# A minibinder against a fungal redoxin domain

Target, a redoxin domain-containing protein from leotiomyceta: MAEELGVGKSLVIGVPAAFSPGCSNSHIPGFMNHSRIKDAGNVFVVTVNDAFVTKAWAENLDPDGSSGFRFIGDPACTFTKALDLDFDGTAIFGNERSKRYALLVEDGKVKQAFVEPDNTGIDVSAAEKVLG

Starting binder: DERMVEETLKQLNPDQQARFLRMVDRLEPAFAQLGRDHPGDPDVAEFSRIMFVAFVNTFLDKAQQ

Structure prediction before any mutation:
């Protein structure tokens, strides 16, 4: 049941900014409320923010922790750059940021990647596109 | 980790080994930095392990094509 649906699976969601309206009001809630989210396995949310901002954002979105989503800050953008998923967010955010993306990880492999071509839009990486 | 790297290298020809080691050299510092950003955080440790395994196995699959 839950073991067979979620075993060996992870979903990695990258977002441009903690607390930004798209991330907080549309993108992440879309995944949290999706009927198939339990089929995604371990869910990680990555943002180019320090750990203090990231923790506050996680508590804002999921105050009782019931979603099981795990929020990871990448303040130096080092992880995001290593994946070539960074972009120059200076005009909007004042620094480099993560593109909006979703990675489906299954059987120890990246099976699919959904990366926003305009960096910040909510289209190909939206929960409905990633989870159906 | 180091055991997985060694086992992976045994499956690769020299050109593939060079490309694989360049990938590892890029990824390991990034995961180390995540660990420093989140000292003692088991979620970050698990995330790092999952992602490292995923990139190694994806590399192996492509190398076998």

The site is a nonpolar patch formed by target V12, F44, V46, I72, F79 and L83, bordered by charged residues including R70, D74, D84 and K109. The 65-residue binder covers it with helices 2 and 3 and their connecting loop. All structures and effects on binding here are computed from a model of the interface, not measured.

Each variant is compared with the baseline, the best design up to that point. Mutations always refer to the binder.

## The connecting loop and the ends of helix 3

The predicted effect of H38->Q is improved engagement of the target. The loop histidine packs against target A51, I72 and G73 and hydrogen-bonds to the G73 backbone. Glutamine gives up the I72 contact but keeps the rest, and binder D37 no longer sits close to the like-charged target D74. A flexible amide may suit this backbone bond better than a ring does. Q38 joins the baseline.

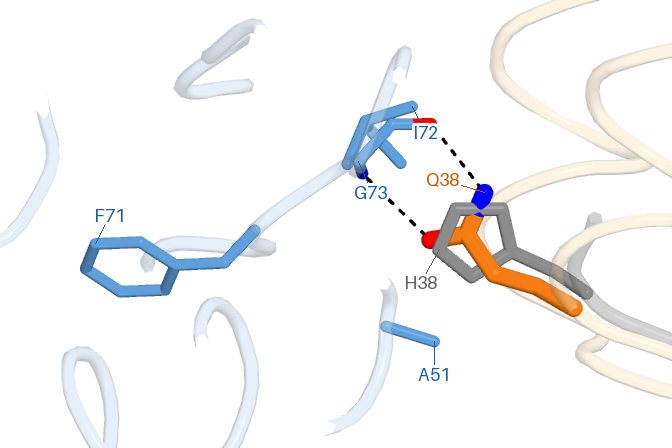
H38->Q beside target A51, I72 and G73, with the old side chain gray, the new one orange and the target's residues blue. These views use one predicted model apiece and draw its polar contacts as dashes; the discussion ignores those that don't recur across predictions.

When T58->L is introduced, predicted binding declines. On helix 3, the threonine hydrogen-bonds to the backbone of target V110. Leucine has no hydroxyl to do so and finds no lasting contact, while binder A54 and D61 lose their packing against target K109. The bond probably holds this end of the helix down, and T58 stays.

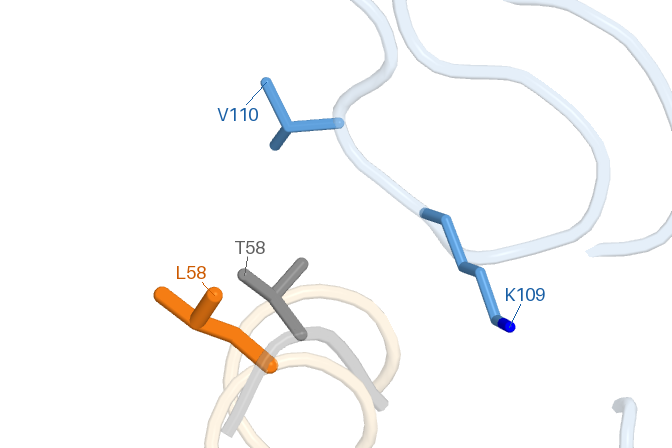
T58->L beside target K109 and V110.

Carrying D41->T, the binder is predicted to form a weaker interaction than the baseline. The loop aspartate makes a salt bridge with target K55, whereas neutral threonine has no stable partner. The lost charge pair is the likely cost, and D41 is retained.

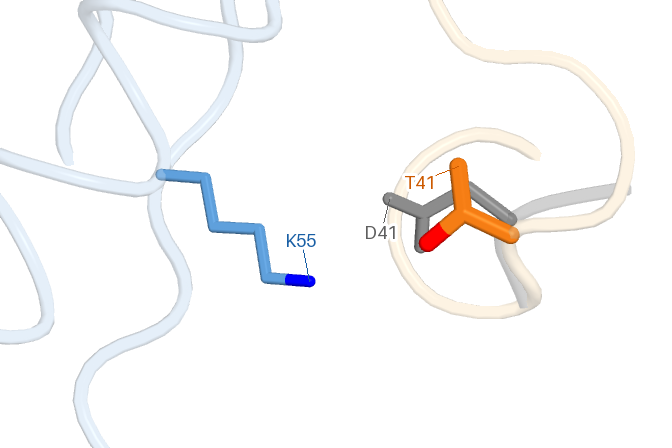
D41->T beside target K55.

Compared with the baseline, D43->F shows a loss of predicted affinity and is dropped. Early in helix 3, the aspartate both packs against target R70 and pairs with its charge; phenylalanine only packs. Binder Q38 also loses target A51, and binder V44 loses target I72, suggesting that the bulky ring unsettles its neighbors.

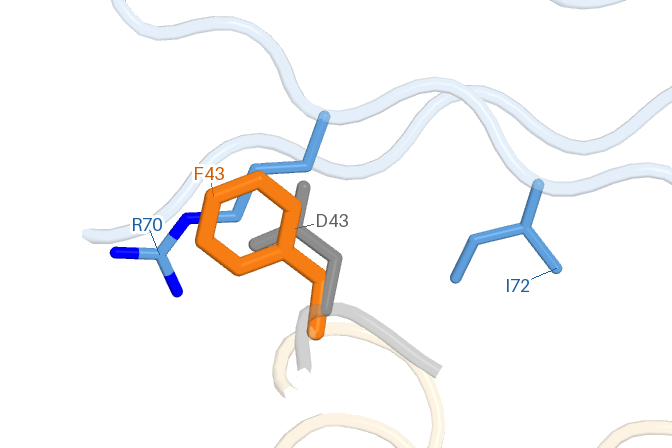
D43->F beside target R70 and I72.

## The inward faces of the helices

With A30->G + D41->A + A54->Q, the binder is expected to bind far less avidly, and the model cannot place it reliably. In the baseline, A30 on helix 2 rests on target T78 and F79, D41 pairs with target K55, and A54 on helix 3 lies against target K109. Glycine can loosen a helix, alanine removes a charge and glutamine needs room, but their effects cannot be separated. None is kept.

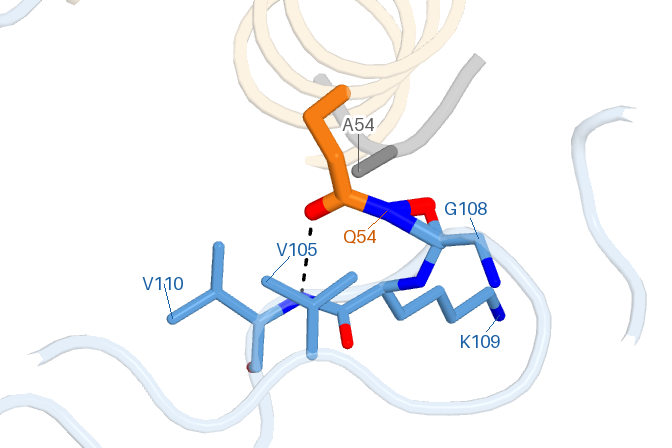
A54->Q beside target V105, G108, K109 and V110.

The computed effect of E46->A + A54->V + D61->G is sharply reduced engagement. Helix 3 loses its salt bridges from E46 to target R70 and from D61 to target K109. The new alanine only grazes the target, the glycine makes no consistent contact, and the valine meets target G108 instead of K109. Any of these could contribute, and the baseline stands.

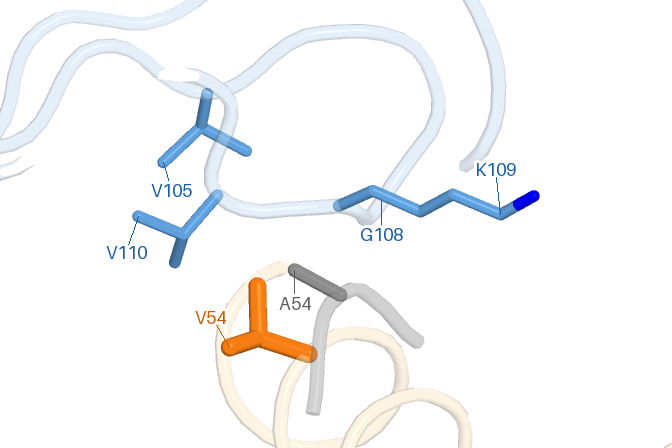
A54->V beside target V105, G108, K109 and V110.

When F47->H is introduced, predicted binding falls steeply and no dependable pose remains. This helix 3 phenylalanine sits in the middle of the patch, against target V12, F44, V46, I72 and F79. Histidine is smaller and polar, and such greasy surroundings offer its nitrogens little to bond with. F47 appears to be a central anchor and is retained.

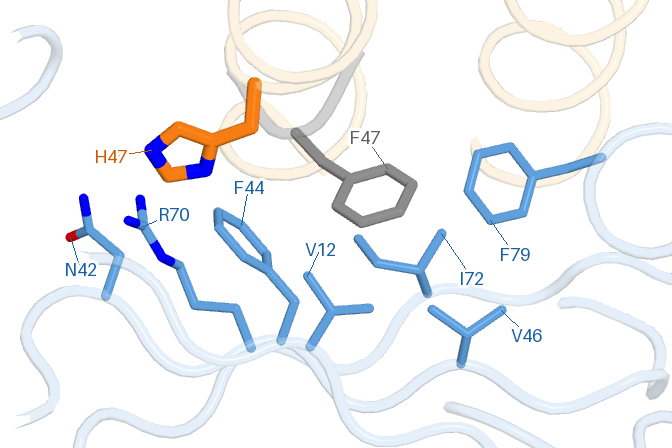
F47->H, laid onto the earlier design's pose, among target V12, F44, V46, I72 and F79.

## The rim of the site

Carrying E46->Q, the binder forms a predicted interaction that about matches the baseline's. The salt bridge to target R70 becomes a hydrogen bond, so a polar partner seems sufficient here even without a charge. The baseline keeps E46.

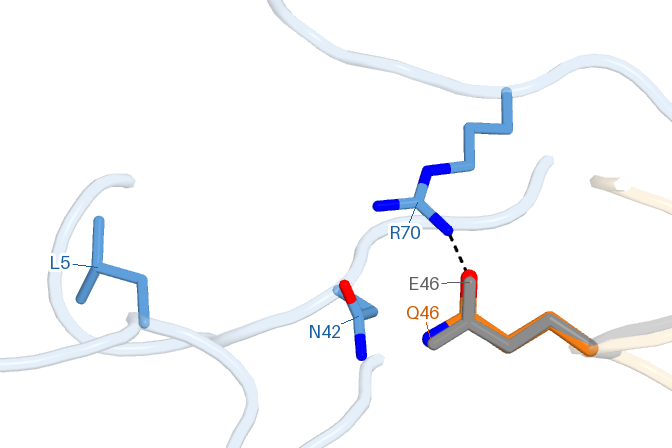
E46->Q beside target L5, N42 and R70.

Compared with the baseline, Q38->N shows essentially no change in predicted affinity. The shorter amide still packs on target G73 and bonds to its backbone, although it loses target A51, and binder D37 again approaches target D74. Neither the A51 contact nor that repulsion therefore seems decisive. Q38 remains.

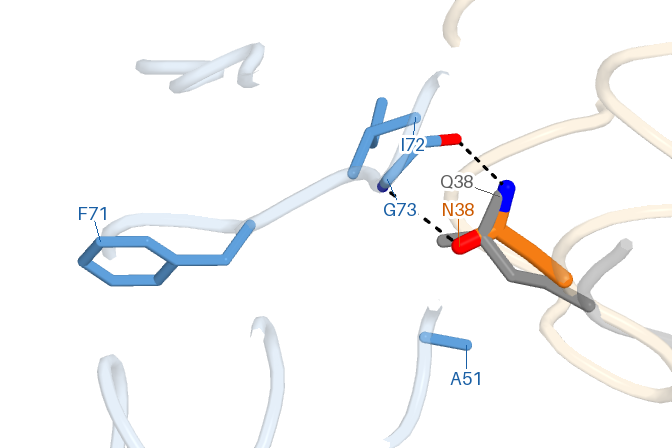
Q38->N beside target A51, I72 and G73.

With R26->Y + E46->D + F55->H, the binder is expected to bind less avidly. On helix 2, tyrosine packs on target A82, which the arginine only brushes in this baseline, and bonds to the target K81 backbone. Aspartate preserves the salt bridge to target R70. On helix 3, histidine keeps the phenylalanine's contact with target L83 but loses target V110, and binder A54 and D61 no longer pack on target K109. No single mutation can be blamed, and all are discarded.

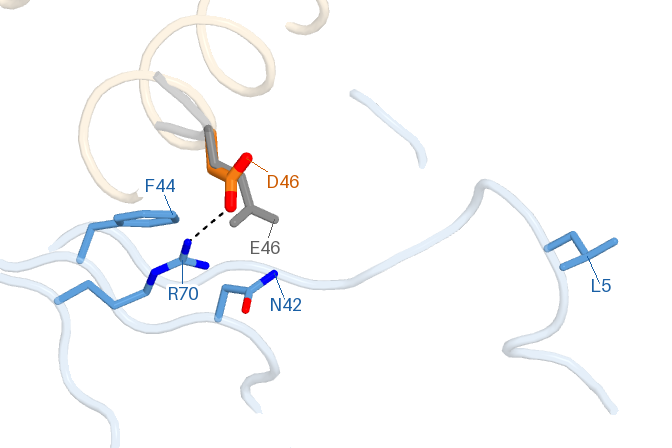
E46->D beside target L5, F44 and R70.

The predicted effect of R49->Y is engagement comparable to the baseline's. Neither side chain at this helix 3 position holds a contact with the target, which probably explains the indifference. R49 stays.

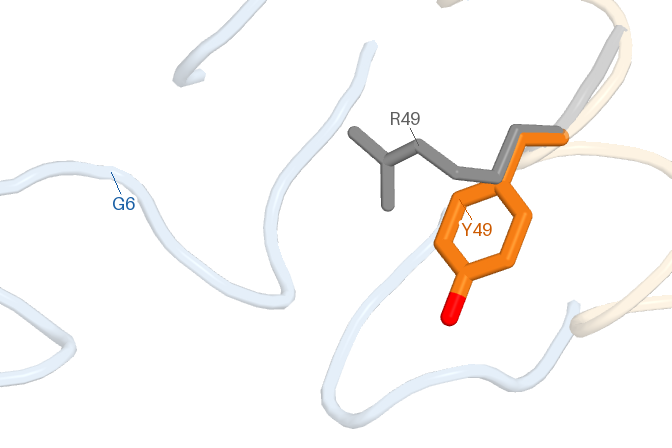
R49->Y with target G6.

When V53->F is introduced, predicted binding improves. The helix 3 valine scarcely reaches target G108, whereas phenylalanine packs against it. Glycine leaves its backbone exposed, offering a plausible resting place for a flat ring. Elsewhere, binder R26 gains a salt bridge with target D84, which may also help. F53 enters the baseline.

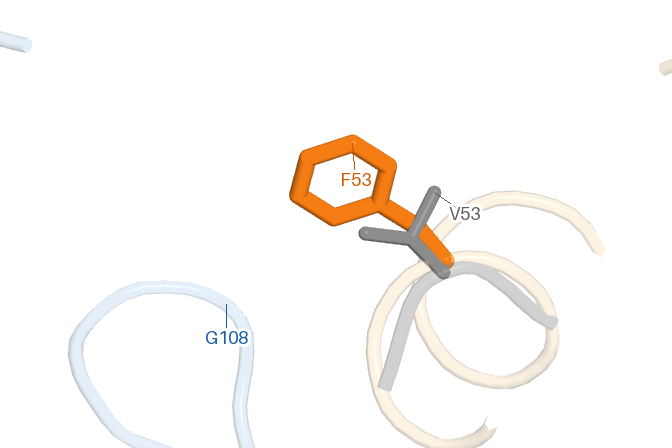
V53->F beside target G108.

## Around target F79, L83 and V105

Carrying F31->M + D37->N + M51->W, the binder is predicted to interact far more weakly, with no trustworthy pose. In the baseline, F31 and D37 on helix 2 pack on target F79 and P75 respectively, and M51 on helix 3 lies against target V12 and V105. Tryptophan may crowd the patch, or the F31 ring may be missed, but neither idea is tested alone. The baseline is unchanged.

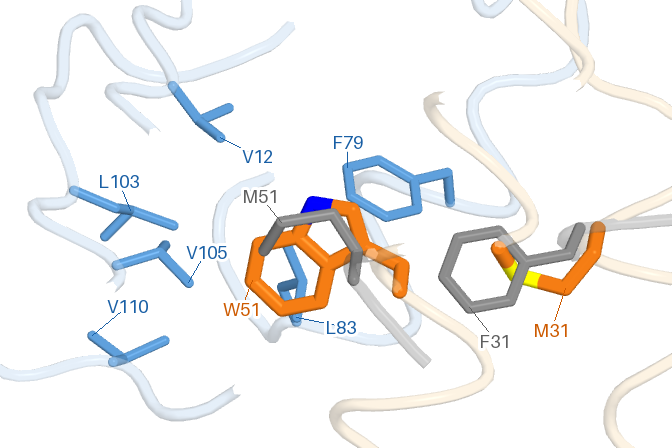
M51->W + F31->M among target V12, F79, L83, L103, V105 and V110.

Compared with the baseline, F55->V shows a loss of predicted affinity and is set aside. Phenylalanine spans target L83 and V110, while valine makes only a glancing contact with L83. Binder M51 also shifts from target V12 and V105 to F79. Valine is nonpolar but probably too short for this space.

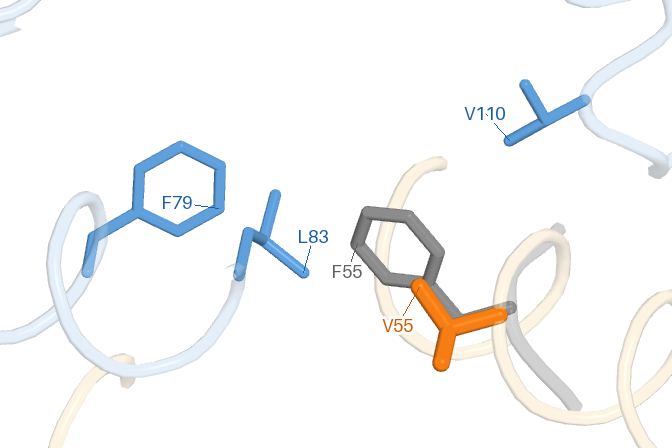
F55->V beside target F79, L83 and V110.

With A54->D, the binder is expected to bind much less avidly. Aspartate forms no salt bridge with target K109, the alanine's packing partner, and instead meets target V105 and G108. Further along helix 3, binder E46 loses its bridge to target R70, F47 loses target V46, and I50 loses target F44. The larger, charged group seems to displace the helix. A need for a small residue would also fit the earlier glutamine and valine variants, so A54 is a plausible constraint as well as the residue retained.

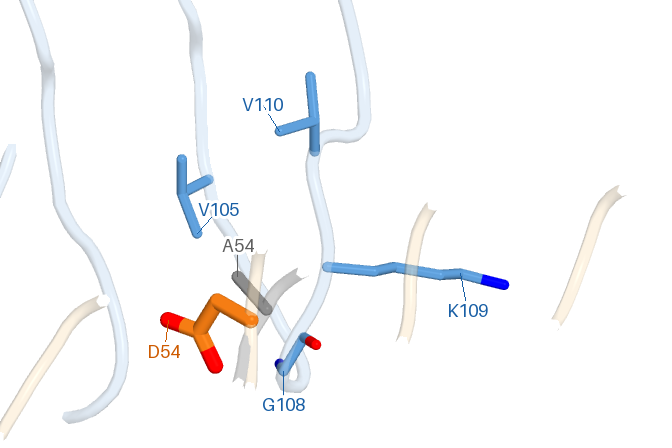
A54->D beside target V105, G108, K109 and V110.

## The flanks of the patch

The computed effect of R26->Y alone is greatly reduced engagement. In this baseline, the arginine bonds to the backbones of target K81 and A82, packs on A82 and forms a salt bridge with target D84. Tyrosine keeps the K81 bond and the packing but loses the rest, and binder A30, L34 and M51 shed nonpolar contacts. The earlier variant containing Y26 fell less, perhaps because the arginine then had little contact to lose. R26 stays.

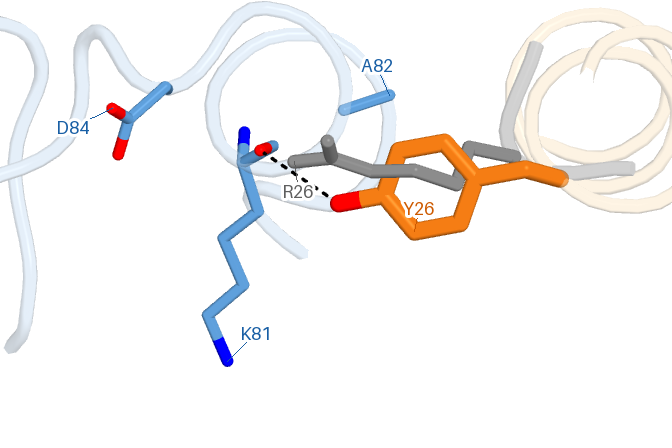
R26->Y beside target K81, A82 and D84.

When D1->S + D43->A + F55->L is introduced, predicted binding improves, and all three mutations pass into the baseline. Position 1 has no regular target contact before or after. Alanine still packs on target R70 but gives up the salt bridge, and leucine keeps target L83 but not V110. These contacts do not explain the gain, nor can any one mutation take the credit. The result does suggest that D43->F suffered from bulk more than from lost charge, and that position 55 needs no ring.

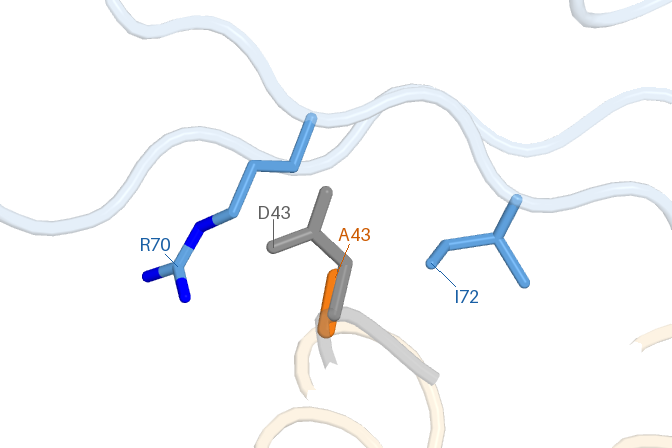
D43->A beside target R70 and I72.

Carrying R26->I + A30->Q + M51->Q, the binder forms a far weaker predicted interaction, and its placement becomes uncertain. Isoleucine cannot reproduce the arginine's salt bridge to target D84. One glutamine adds bulk where alanine meets target T78 and F79, and the other brings a polar group to where methionine lightly touches target V12, L103 and V105. Each is a possible cause, and none is carried forward.

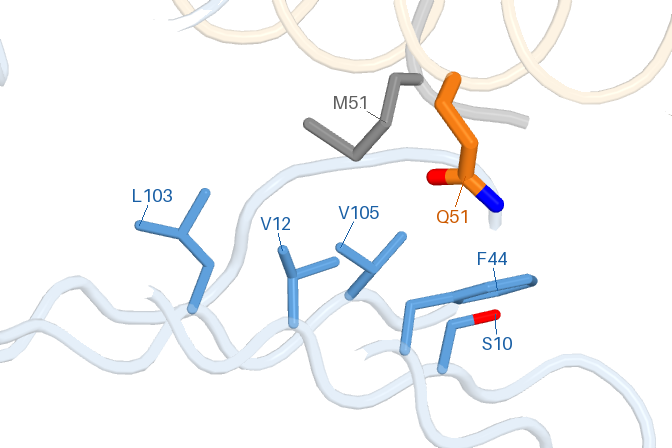
M51->Q, laid onto the earlier design's pose, among target V12, F44, L103 and V105.

Compared with the baseline, L34->W shows a large loss of predicted affinity. The helix 2 leucine fits against target I72, D74 and F79, but tryptophan retains only F79. Binder Q38 also stops packing on target G73, and binder V44 loses target I72, as though the large ring props this corner open. L34 is retained.

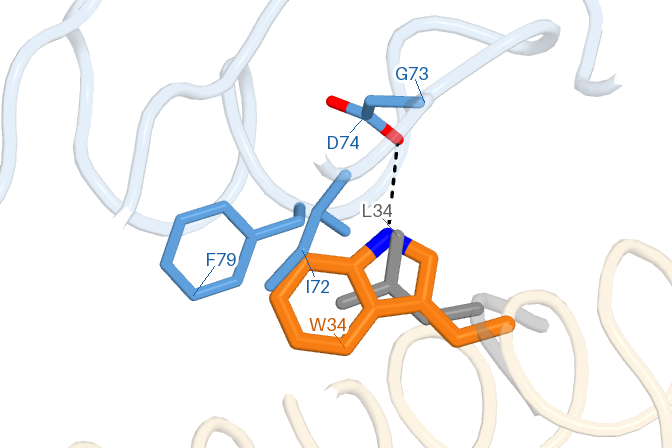
L34->W beside target I72, G73, D74 and F79.

## What the target wants from a binder

The best design carries D1->S + H38->Q + D43->A + V53->F + F55->L. It is predicted to bind far better than the starting design, with a confidently modelled interface.

Final binder: SERMVEETLKQLNPDQQARFLRMVDRLEPAFAQLGRDQPGDPAVAEFSRIMFFALVNTFLDKAQQ

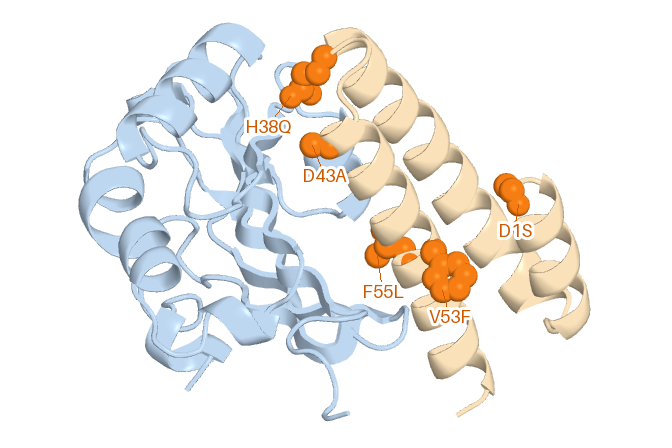
The final complex, with the target pale blue, the binder pale orange and the side chains that differ from the start as orange spheres.

The predictions favor a nonpolar center with closely matched side chains. Binder F47 fills the patch, L34 fits between target I72 and F79, and a small A54 lies against target K109. Position 55 accepts leucine or phenylalanine against target L83, and an aromatic ring at 53 covers target G108. Binder A30, F31 and M51 also face the site, though they are changed only in combinations.

Around that center, the predictions favor specific polar partners: binder R26 for target D84 and the nearby backbone, an amide at 38 for target G73, and T58 for the target V110 backbone. Binder D41 is preferred to threonine, although its bridge to target K55 is not a steady part of the final interface. Near target R70, glutamate or glutamine serves at position 46, and alanine is accommodated at 43.

The predictions argue against a polar ring at binder position 47, a large ring at 34 or 43, a bulkier or charged residue at 54, and one as short as valine at 55. They also disfavor trading the polar contacts of R26 or T58 for a more hydrophobic side chain.